User: The target is a core-binding (CB) domain-containing protein from Bacillales: MQKKSDFENWLNNSTSLSSSTISKYSGAINTMSKELSNYSYIEGSLYNLTDPGEIEGKLRKYLSIPEYCEKDRRGNRMYSNALKYYIAYSKELGSVLRNN
The starting binder is a nanobody: QVQLQESGGGLVQAGGSLRLSCAVSGIDVSASNMYWYRQAPGKQRELVAIIFTFDLKNYADSAKGRFTISRDNTKNTVYLQMDNLKPEDTAVYYCNAKGGLRDYWGQGTQVTVSS

Computed backbone of the complex, before any changes:
């Protein structure tokens, strides 16, 4: 929950996204975590990952699953965009920690 | 050593256009989140536009539809195309890179829009 809240705060402070979109993206990370965990592609939550390259690998695995690729397409890329923003966030984690 | 240097500011009449450049050395703009901010005299610095990795772009409400952020990875340079300029756009514009151990800022370029 703390990592989800930190991501939400970063989106709010660093982007022009609406509060509704921020909530959808932060929640989508939890949904994707459960879905990837069911395939044993991760253990626990994507929020536990901090390395941008590792997170990008999980994005590729998610979209390699036809059910989830179609879900993302039908949802106007909500899931892939959420994880892309999480990757952008992860690139700033060192900066965020220094500034806090 | 990371350096950001803005250029392209100047005096322009309302309705005109300017293209700002931010030349970057010491980090790759393709792997960085890049920001444009502005600060008018007596006001707090405010966000104008962002380009994240994967070319995700965000704009402040005041910039939407008029400003376009972009980058050229071969020149390691970020741009802000500003169209239909208004006197309210008068400010010092700053380029900023976030990532790694610290935030990096340019020295700024003055944009002055006359009515």
């Amino acid at each position: 929950m703390q990592k989800k809240s930190d991501f939400e705060n970063w989106l709010n402070n660093s982007t022009s996204l609406s509060s509704s979109t921020i909530s959808k993206y932060s929640g989508a990370i939890n949904t994707m975590s459960k879905e990837l965990s069911n395939y044993s592609y991760i253990e626990g939550s994507l929020y536990n990952l901090t390395d941008p390259g590792e997170i990008e690998g999980k994005l590729r695995k998610y979209l390699s699953i036809p059910e989830y690729c179609e879900k993302d397409r039908r949802g106007n890329r909500m899931y892939s965009n959420a994880l892309k923003y999480y990757i952008a966030y992860s690139k700033e984690l060192g900066s965020v920690l220094r500034n806090n | 050593q990371v350096q950001l240097q803005e250029s392209g500011g100047g005096l322009v009449q309302a309705g005109g256009s300017l293209r700002l450049s931010c030349a970057v050395s010491g980090i790759d703009v393709s792997a960085s989140n890049m920001y444009w901010y502005r600060q008018a005299p007596g006001k707090q610095r405010e966000l104008v536009a962002i380009i994240f990795t994967f070319d995700l772009k965000n704009y402040a409400d005041s910039a939407k539809g008029r400003f376009t952020i972009s980058r050229d990875n071969t020149k390691n340079t970020v741009y802000l195309q500003m169209d239909n300029l208004k006197p309210e756009d008068t400010a010092v514009y700053y380029c900023n890179a976030k990532g790694g151990l610290r935030d990096y800022w340019g020295q700024g370029t003055q944009v002055t829009v006359s009515s």
How does it sit, with each chain numbered sequentially?

Advisor: All structures and binding effects here are computed predictions, not measurements. In CDR1, binder Asn33 and Tyr35 hydrogen-bond to target Glu92. In CDR2, binder Phe52, Phe54 and Leu56 cover a helical face including target Lys84, Tyr85, Ile87 and Ala88. CDR3 lies against target Ser95 and Arg98.

User: Suppose the binder takes p.Gly100Asn. What happens to binding?

Advisor: Predicted binding increases, making this the incumbent, the best design so far. Binder residue 100 loses its backbone hydrogen bond to target Ser95 but keeps one to target Arg98, which binder Gly99 now also bonds. Asparagine is less flexible than glycine, so it may help by reshaping CDR3.

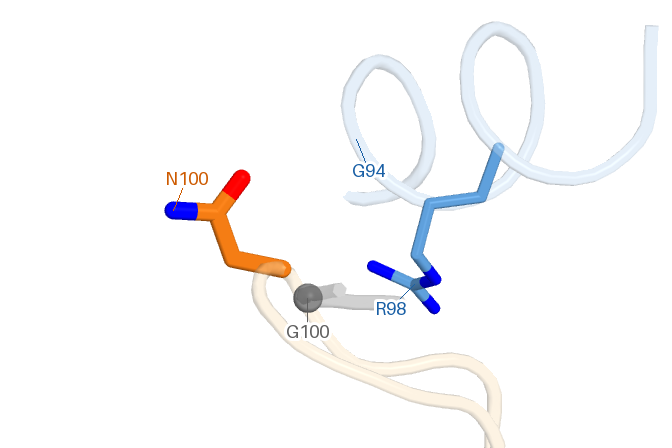
The p.Gly100Asn swap near target Gly94 and Arg98, with the old side chain gray, the new one orange and target residues blue. Each close-up shows one of several predicted models, with close polar atoms joined by dashes; the description keeps to bonds found in a majority of the models.

User: What do p.Ile50Met, p.Phe52Trp and p.Leu101Asp do to affinity?

Advisor: They lower predicted affinity sharply. Binder Trp52 adds contact with target Ser14, while Met50 still only grazes it. Binder Asp101 loses the backbone bond to target Arg98, and binder Asn33 and Tyr35 stop packing on target Glu92. The larger ring may displace CDR1, though no swap is isolated.

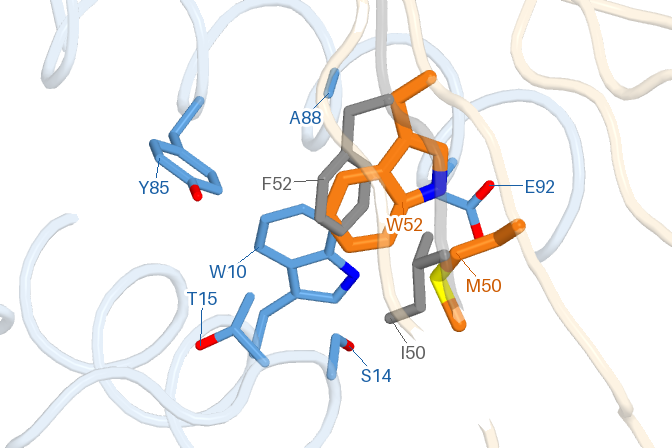
The p.Phe52Trp and p.Ile50Met swaps near target Trp10, Ser14, Thr15 and Tyr85.

User: Do p.Thr53Val, p.Phe54Leu and p.Lys98Arg undermine what the incumbent does well?

Advisor: No, they build on it in the prediction, and all are kept. Binder Thr53 packed only on target Lys91; valine, with a methyl replacing the hydroxyl, also reaches Ile87 and Ala88. Binder Leu54 gives up target Glu56 but holds Lys84 and Ile87, and binder Arg98 stays on target Glu92. A closer hydrophobic fit plausibly contributes.

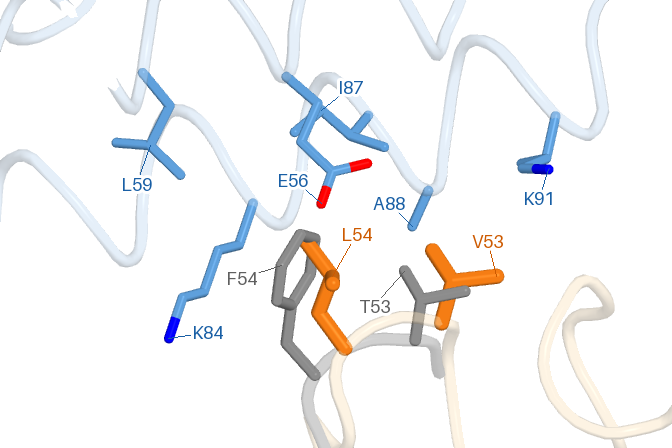
The p.Phe54Leu and p.Thr53Val swaps near target Lys84, Ile87, Ala88 and Lys91.

User: Does the variant with p.Ala31Asp, p.Phe52Leu and p.Asp103Ser lose affinity?

Advisor: No, it gains predicted affinity and becomes the incumbent. Binder Asp31 forms a salt bridge with target Lys91, replacing a backbone bond. The smaller Leu52 keeps target Tyr85 and Ala88 but leaves Trp10 and Thr15, while binder Leu47 and Ile50 settle onto Thr15. Binder Ser103 makes no lasting contact. Both charge pairing and repacking may help.

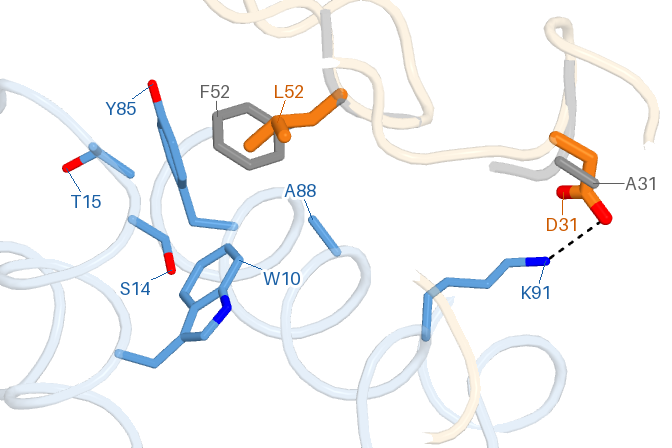
The p.Phe52Leu and p.Ala31Asp swaps near target Thr15, Tyr85, Ala88 and Lys91.

User: Classify p.Tyr35Thr, p.Leu56Ala and p.Leu101Ser together: enhancing, neutral or detrimental?

Advisor: Strongly detrimental to predicted affinity, with no reliable placement of the binder. In the incumbent, Tyr35 bonds to target Glu92, Leu56 packs on target Lys84 and Tyr85, and Leu101 on target Leu93 and Gly94. Shortening all three probably removes too much support.

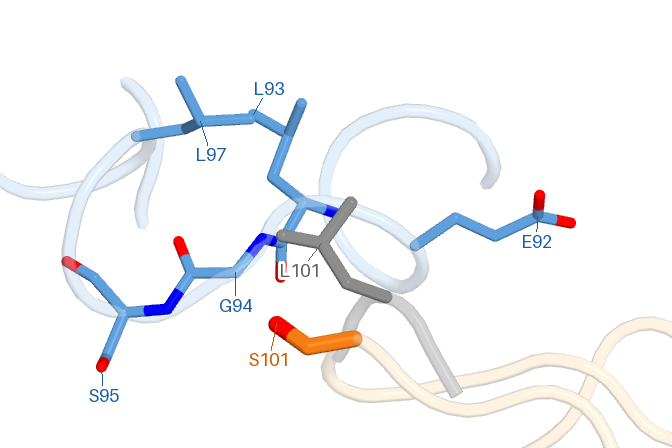
The p.Leu101Ser swap, overlaid on the earlier design's pose, near target Glu92, Leu93 and Gly94.

User: Suppose p.Asp31Pro, p.Gly99Ser and p.Leu101Ser go in. What happens to binding?

Advisor: Predicted binding decreases. Binder Pro31 cannot form the salt bridge to target Lys91, a plausible cost. Binder Ser99 remains peripheral, while Ser101 keeps the backbone bond to target Glu92 and trades packing for a hydrogen bond to the target's Leu93 backbone.

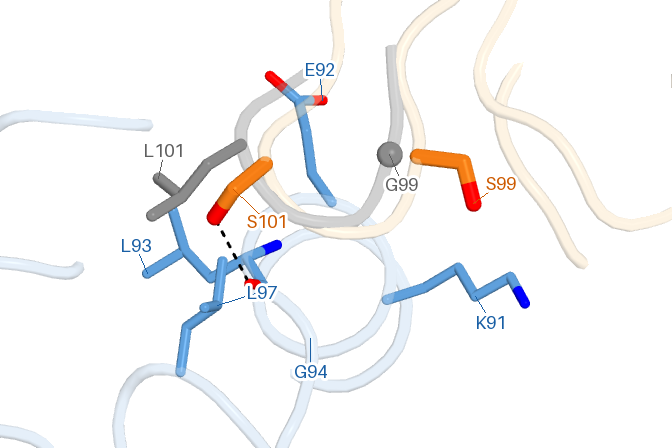
The p.Leu101Ser and p.Gly99Ser swaps near target Lys91, Glu92 and Leu93.

User: What do p.Asp31Ser, p.Val53Met and p.Leu56Phe do to affinity?

Advisor: They greatly lower predicted affinity. Binder Ser31 loses the salt bridge, Met53 leaves target Ile87 and Ala88, and Phe56 shifts from target Lys84 to Asn81. Binder Leu54 also slips off target Lys84 and Ile87, suggesting that larger neighbors unseat CDR2.

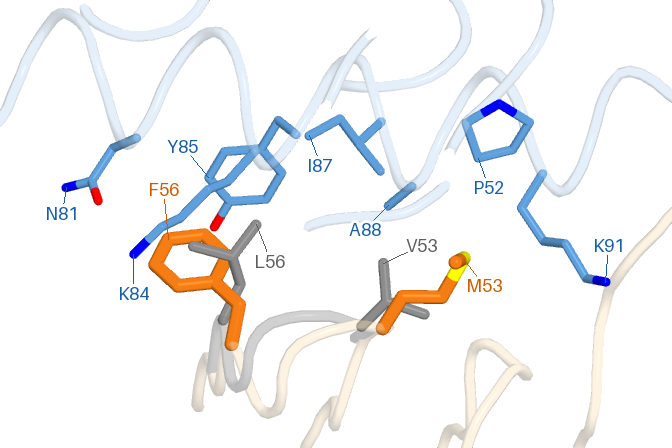
The p.Val53Met and p.Leu56Phe swaps near target Asn81, Lys84, Tyr85 and Ile87.

User: Do p.Leu56Met, p.Lys57Arg and p.Asn58Tyr undermine the incumbent?

Advisor: Yes, severely, according to the prediction. Binder Met56 keeps leucine's contacts and adds target Asn81, while Arg57 holds nothing steadily. The incumbent's Asn58 bonds to the backbone of target Ser16 and packs on Ser16 and Leu17; tyrosine retains only Leu17. Losing that polar anchor may matter.

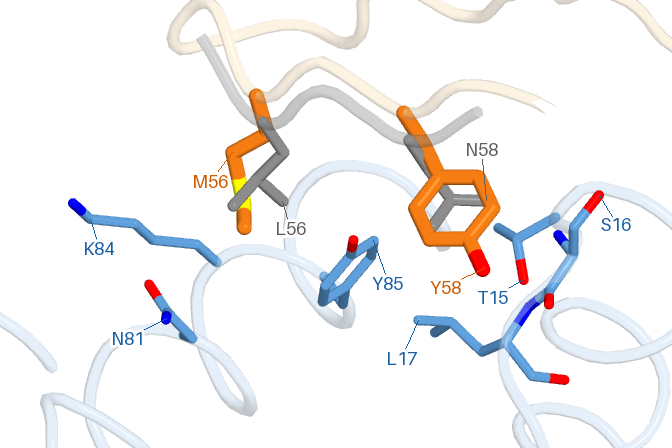
The p.Asn58Tyr and p.Leu56Met swaps near target Ser16, Leu17, Lys84 and Tyr85.

User: Does the p.Arg102Leu variant lose affinity?

Advisor: No, predicted affinity is about preserved, and the incumbent stays. Neither side chain at this CDR3 position steadily touches the target, which probably explains why the charge is dispensable.

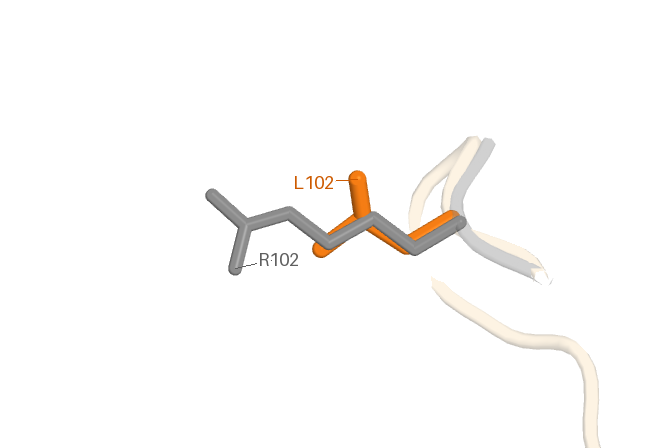
The p.Arg102Leu swap, with no target residue close enough to draw.

User: How would you classify p.Leu54Phe, p.Arg98Tyr and p.Gly99Ala together?

Advisor: Detrimental to predicted affinity. Binder Phe54 regains target Glu56, but neighboring Val53 loses target Ile87. Binder Tyr98 still packs on target Glu92, without arginine's positive charge or its hydrogen bond to target Ser14. Binder Ala99 loses glycine's glancing contacts. The cost may be shared between the loops.

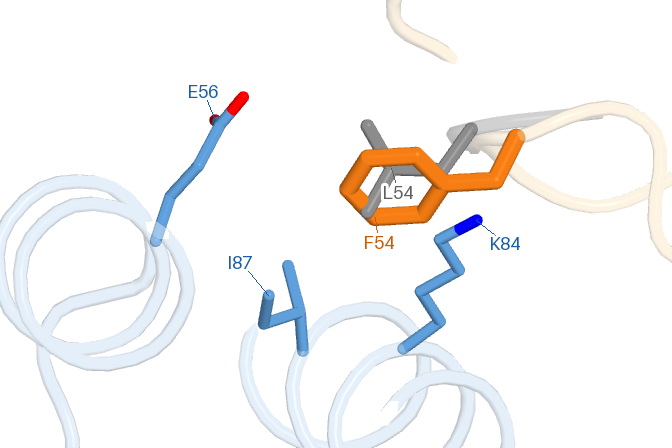
The p.Leu54Phe swap near target Glu56, Lys84 and Ile87.

User: Suppose the next trial has p.Tyr35Thr, p.Arg98His and p.Asn100Gln. What happens?

Advisor: Predicted binding decreases steeply. Binder Thr35 appears too short to reach tyrosine's partners, target Ser14 and Glu92. Binder His98 bonds to Glu92 but loses Ser14, and residue 100's backbone bond moves from target Lys91 to Ser95. Binder Leu101 also loses its bond to Glu92, so the network around that glutamate seems disrupted.

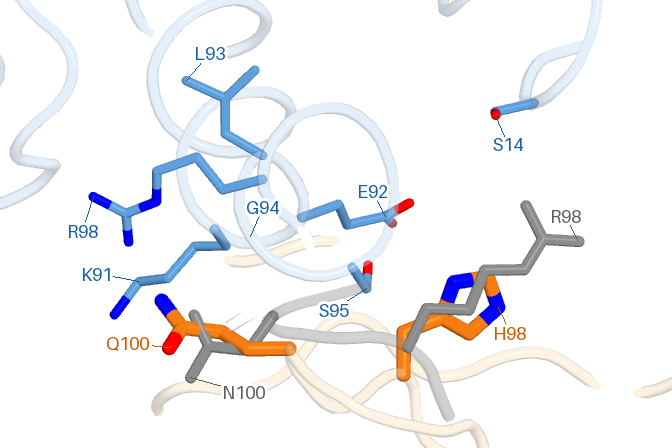
The p.Asn100Gln and p.Arg98His swaps near target Ser14, Lys91, Glu92 and Ser95.

User: What do p.Val53Tyr, p.Leu54Asp and p.Asn58Met do to affinity?

Advisor: They lower predicted affinity substantially. Binder Tyr53 keeps valine's partners, but Asp54 leaves target Ile87 and only brushes Lys84. Despite that lysine's charge, the site seems to favor packing over an acid. Binder Met58 packs more widely but loses the hydrogen bond to target Ser16.

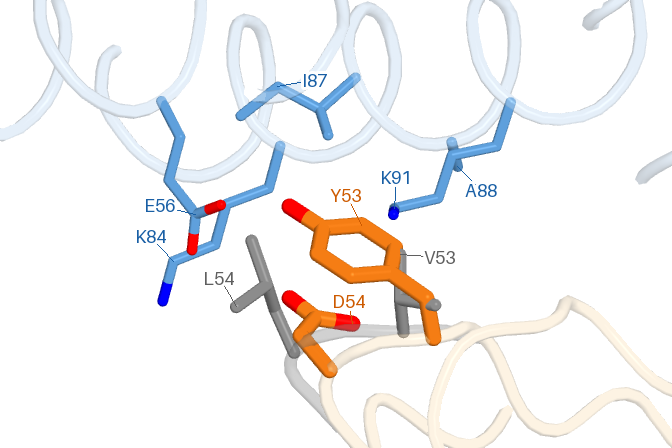
The p.Val53Tyr and p.Leu54Asp swaps near target Lys84, Ile87, Ala88 and Lys91.

User: Do p.Leu54Tyr, p.Leu56Ile and p.Asn100Leu undermine the incumbent?

Advisor: Yes, the predicted loss is large. Binder Tyr54 adds a hydrogen bond to target Glu56, Ile56 keeps leucine's partners, and Leu100 adds a backbone bond to target Ser95. Those contacts don't explain the drop. It may arise nearby, where binder Val53 loses target Ile87 and binder Leu101 loses its bond to target Glu92.

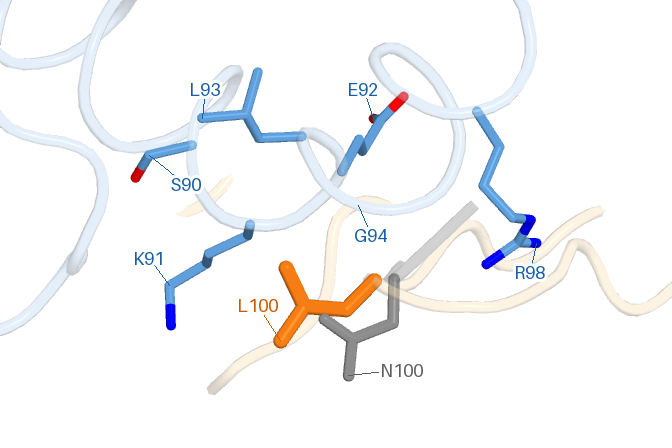
The p.Asn100Leu swap near target Lys91, Glu92 and Leu93.

User: Does the p.Asn58Val variant lose affinity?

Advisor: Yes, predicted affinity is lost. Binder Val58 packs on target Ser16 and Tyr85, but loses Leu17 and cannot replace the amide's bond to the Ser16 backbone. Binder Tyr59 gains a backbone bond to Ser16, apparently without compensating. This lone swap supports a role for asparagine's polar tip.

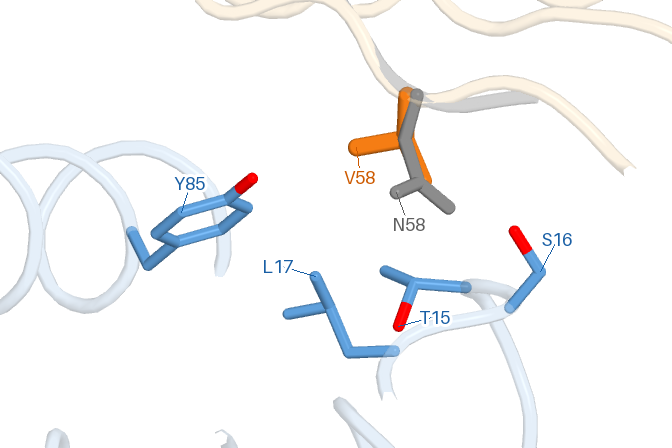
The p.Asn58Val swap near target Ser16, Leu17 and Tyr85.

User: Are p.Tyr35Phe, p.Asn58Val and p.Arg98Tyr together enhancing, neutral or detrimental?

Advisor: Highly detrimental in the prediction, which finds no dependable pose. They remove the binder groups that bond to target Glu92, Ser16 and Ser14, respectively. The drop exceeds that of p.Asn58Val alone, suggesting that at least one of the other swaps adds harm.

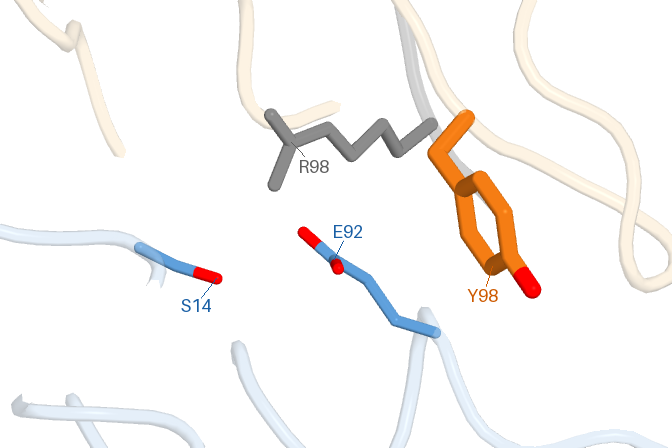
The p.Arg98Tyr swap, overlaid on the earlier design's pose, near target Ser14 and Glu92.

User: Suppose p.Leu54Val, p.Leu56Tyr and p.Leu101Phe go in. What happens to binding?

Advisor: Predicted binding decreases greatly, and the binder's position becomes uncertain. Valine shortens the side chain that covered target Lys84 and Ile87, while rings replace the leucines against target Tyr85 and Leu93. Poor fit is plausible, but this trial cannot locate it.

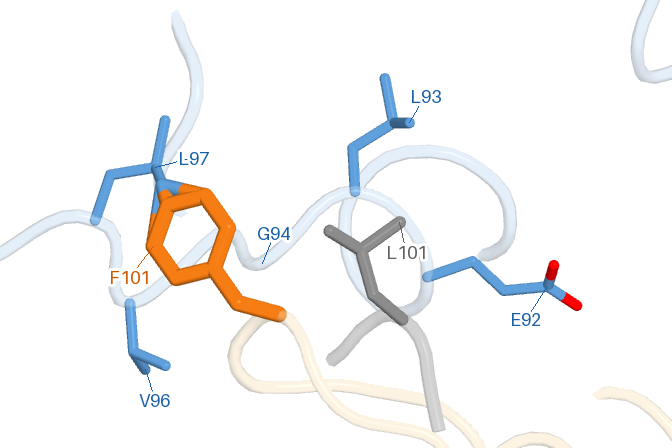
The p.Leu101Phe swap near target Glu92, Leu93 and Gly94.

User: What do p.Tyr59Arg, p.Arg98Ser and p.Leu101Tyr do to affinity?

Advisor: They lower predicted affinity drastically, leaving no trustworthy pose. Binder Tyr59 only skimmed target Ser16, whereas binder Arg98 spanned target Ser14 and Glu92, probably beyond serine's reach. A ring at binder position 101 may also fit poorly against target Leu93.

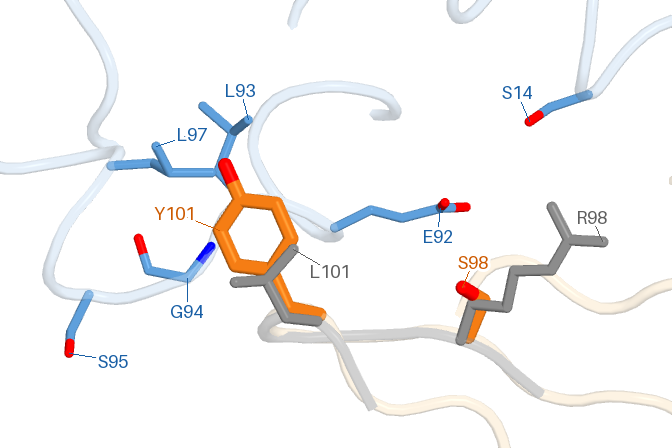
The p.Leu101Tyr and p.Arg98Ser swaps, overlaid on the earlier design's pose, near target Ser14, Glu92 and Leu93.

User: Does p.Leu101Gly undermine the incumbent?

Advisor: No, it roughly keeps pace in the prediction, though the incumbent stays. Binder Gly101 loses packing on target Leu93 and Gly94 but retains the backbone bond to Glu92. The backbone seems to matter more here, so losing leucine's packing probably doesn't explain the earlier drops.

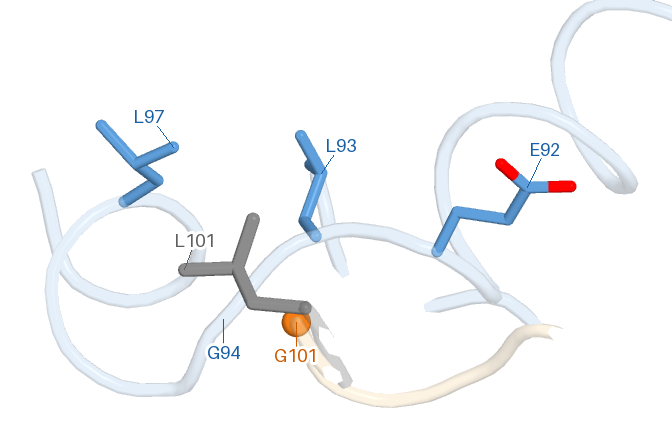
The p.Leu101Gly swap near target Glu92, Leu93 and Gly94.

User: Does the p.Leu56Tyr variant lose affinity?

Advisor: Yes, much predicted affinity is lost, and no convincing pose emerges. Binder Leu56 fits against target Lys84 and Tyr85, where a long, polar-tipped ring may not. This swap alone could account for the drop when it accompanied p.Leu54Val and p.Leu101Phe.

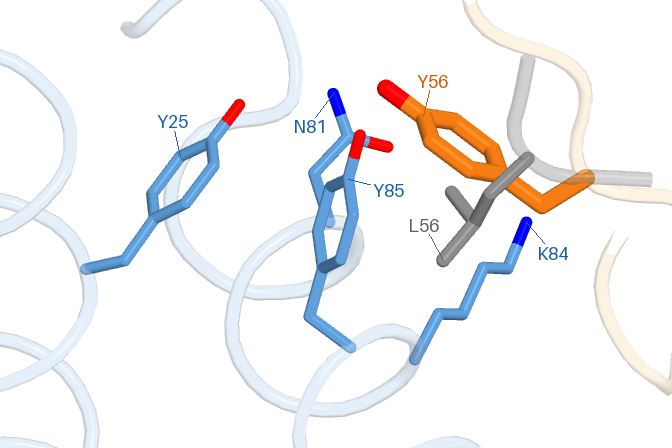
The p.Leu56Tyr swap near target Asn81, Lys84 and Tyr85.

User: Which design is best overall, and what does this target want?

Advisor: The best is the incumbent from the fourth trial: QVQLQESGGGLVQAGGSLRLSCAVSGIDVSDSNMYWYRQAPGKQRELVAIILVLDLKNYADSAKGRFTISRDNTKNTVYLQMDNLKPEDTAVYYCNARGNLRSYWGQGTQVTVSS

It carries p.Ala31Asp, p.Phe52Leu, p.Thr53Val, p.Phe54Leu, p.Lys98Arg, p.Gly100Asn and p.Asp103Ser. It is predicted to bind far better than the start, with a confidently modelled interface.

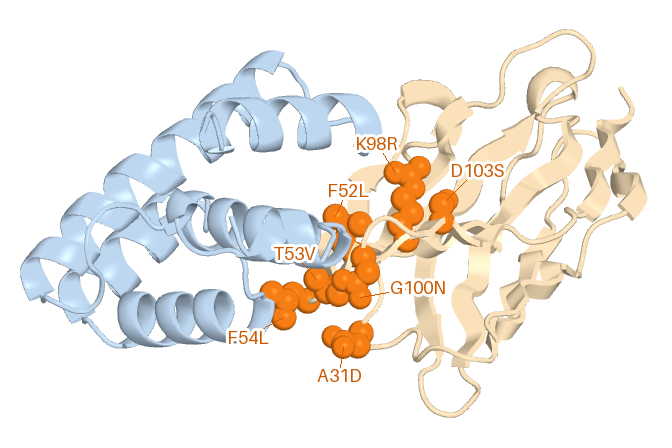
The whole final complex, with the target pale blue, the binder pale orange and side chains that differ from the start as orange spheres.

The predictions favor compact aliphatic side chains at binder positions 52, 53, 54 and 56, covering the target helix from Lys84 to Lys91. Around them, they favor binder Asp31 pairing with target Lys91, binder Asn33, Tyr35 and Arg98 gathering around target Glu92, and binder Asn58 bonding to the target's Ser16 backbone. In CDR3, they favor Asn100 and backbone bonds to target Lys91 and Glu92, while positions 101 and 102 tolerate glycine and leucine, respectively.

They disfavor tyrosine at 56 and valine at 58, each tested alone. Less certainly, since those swaps came in groups, they argue against rings at 52 to 54, an acid at 54, and replacing binder Asp31, Tyr35 or Arg98.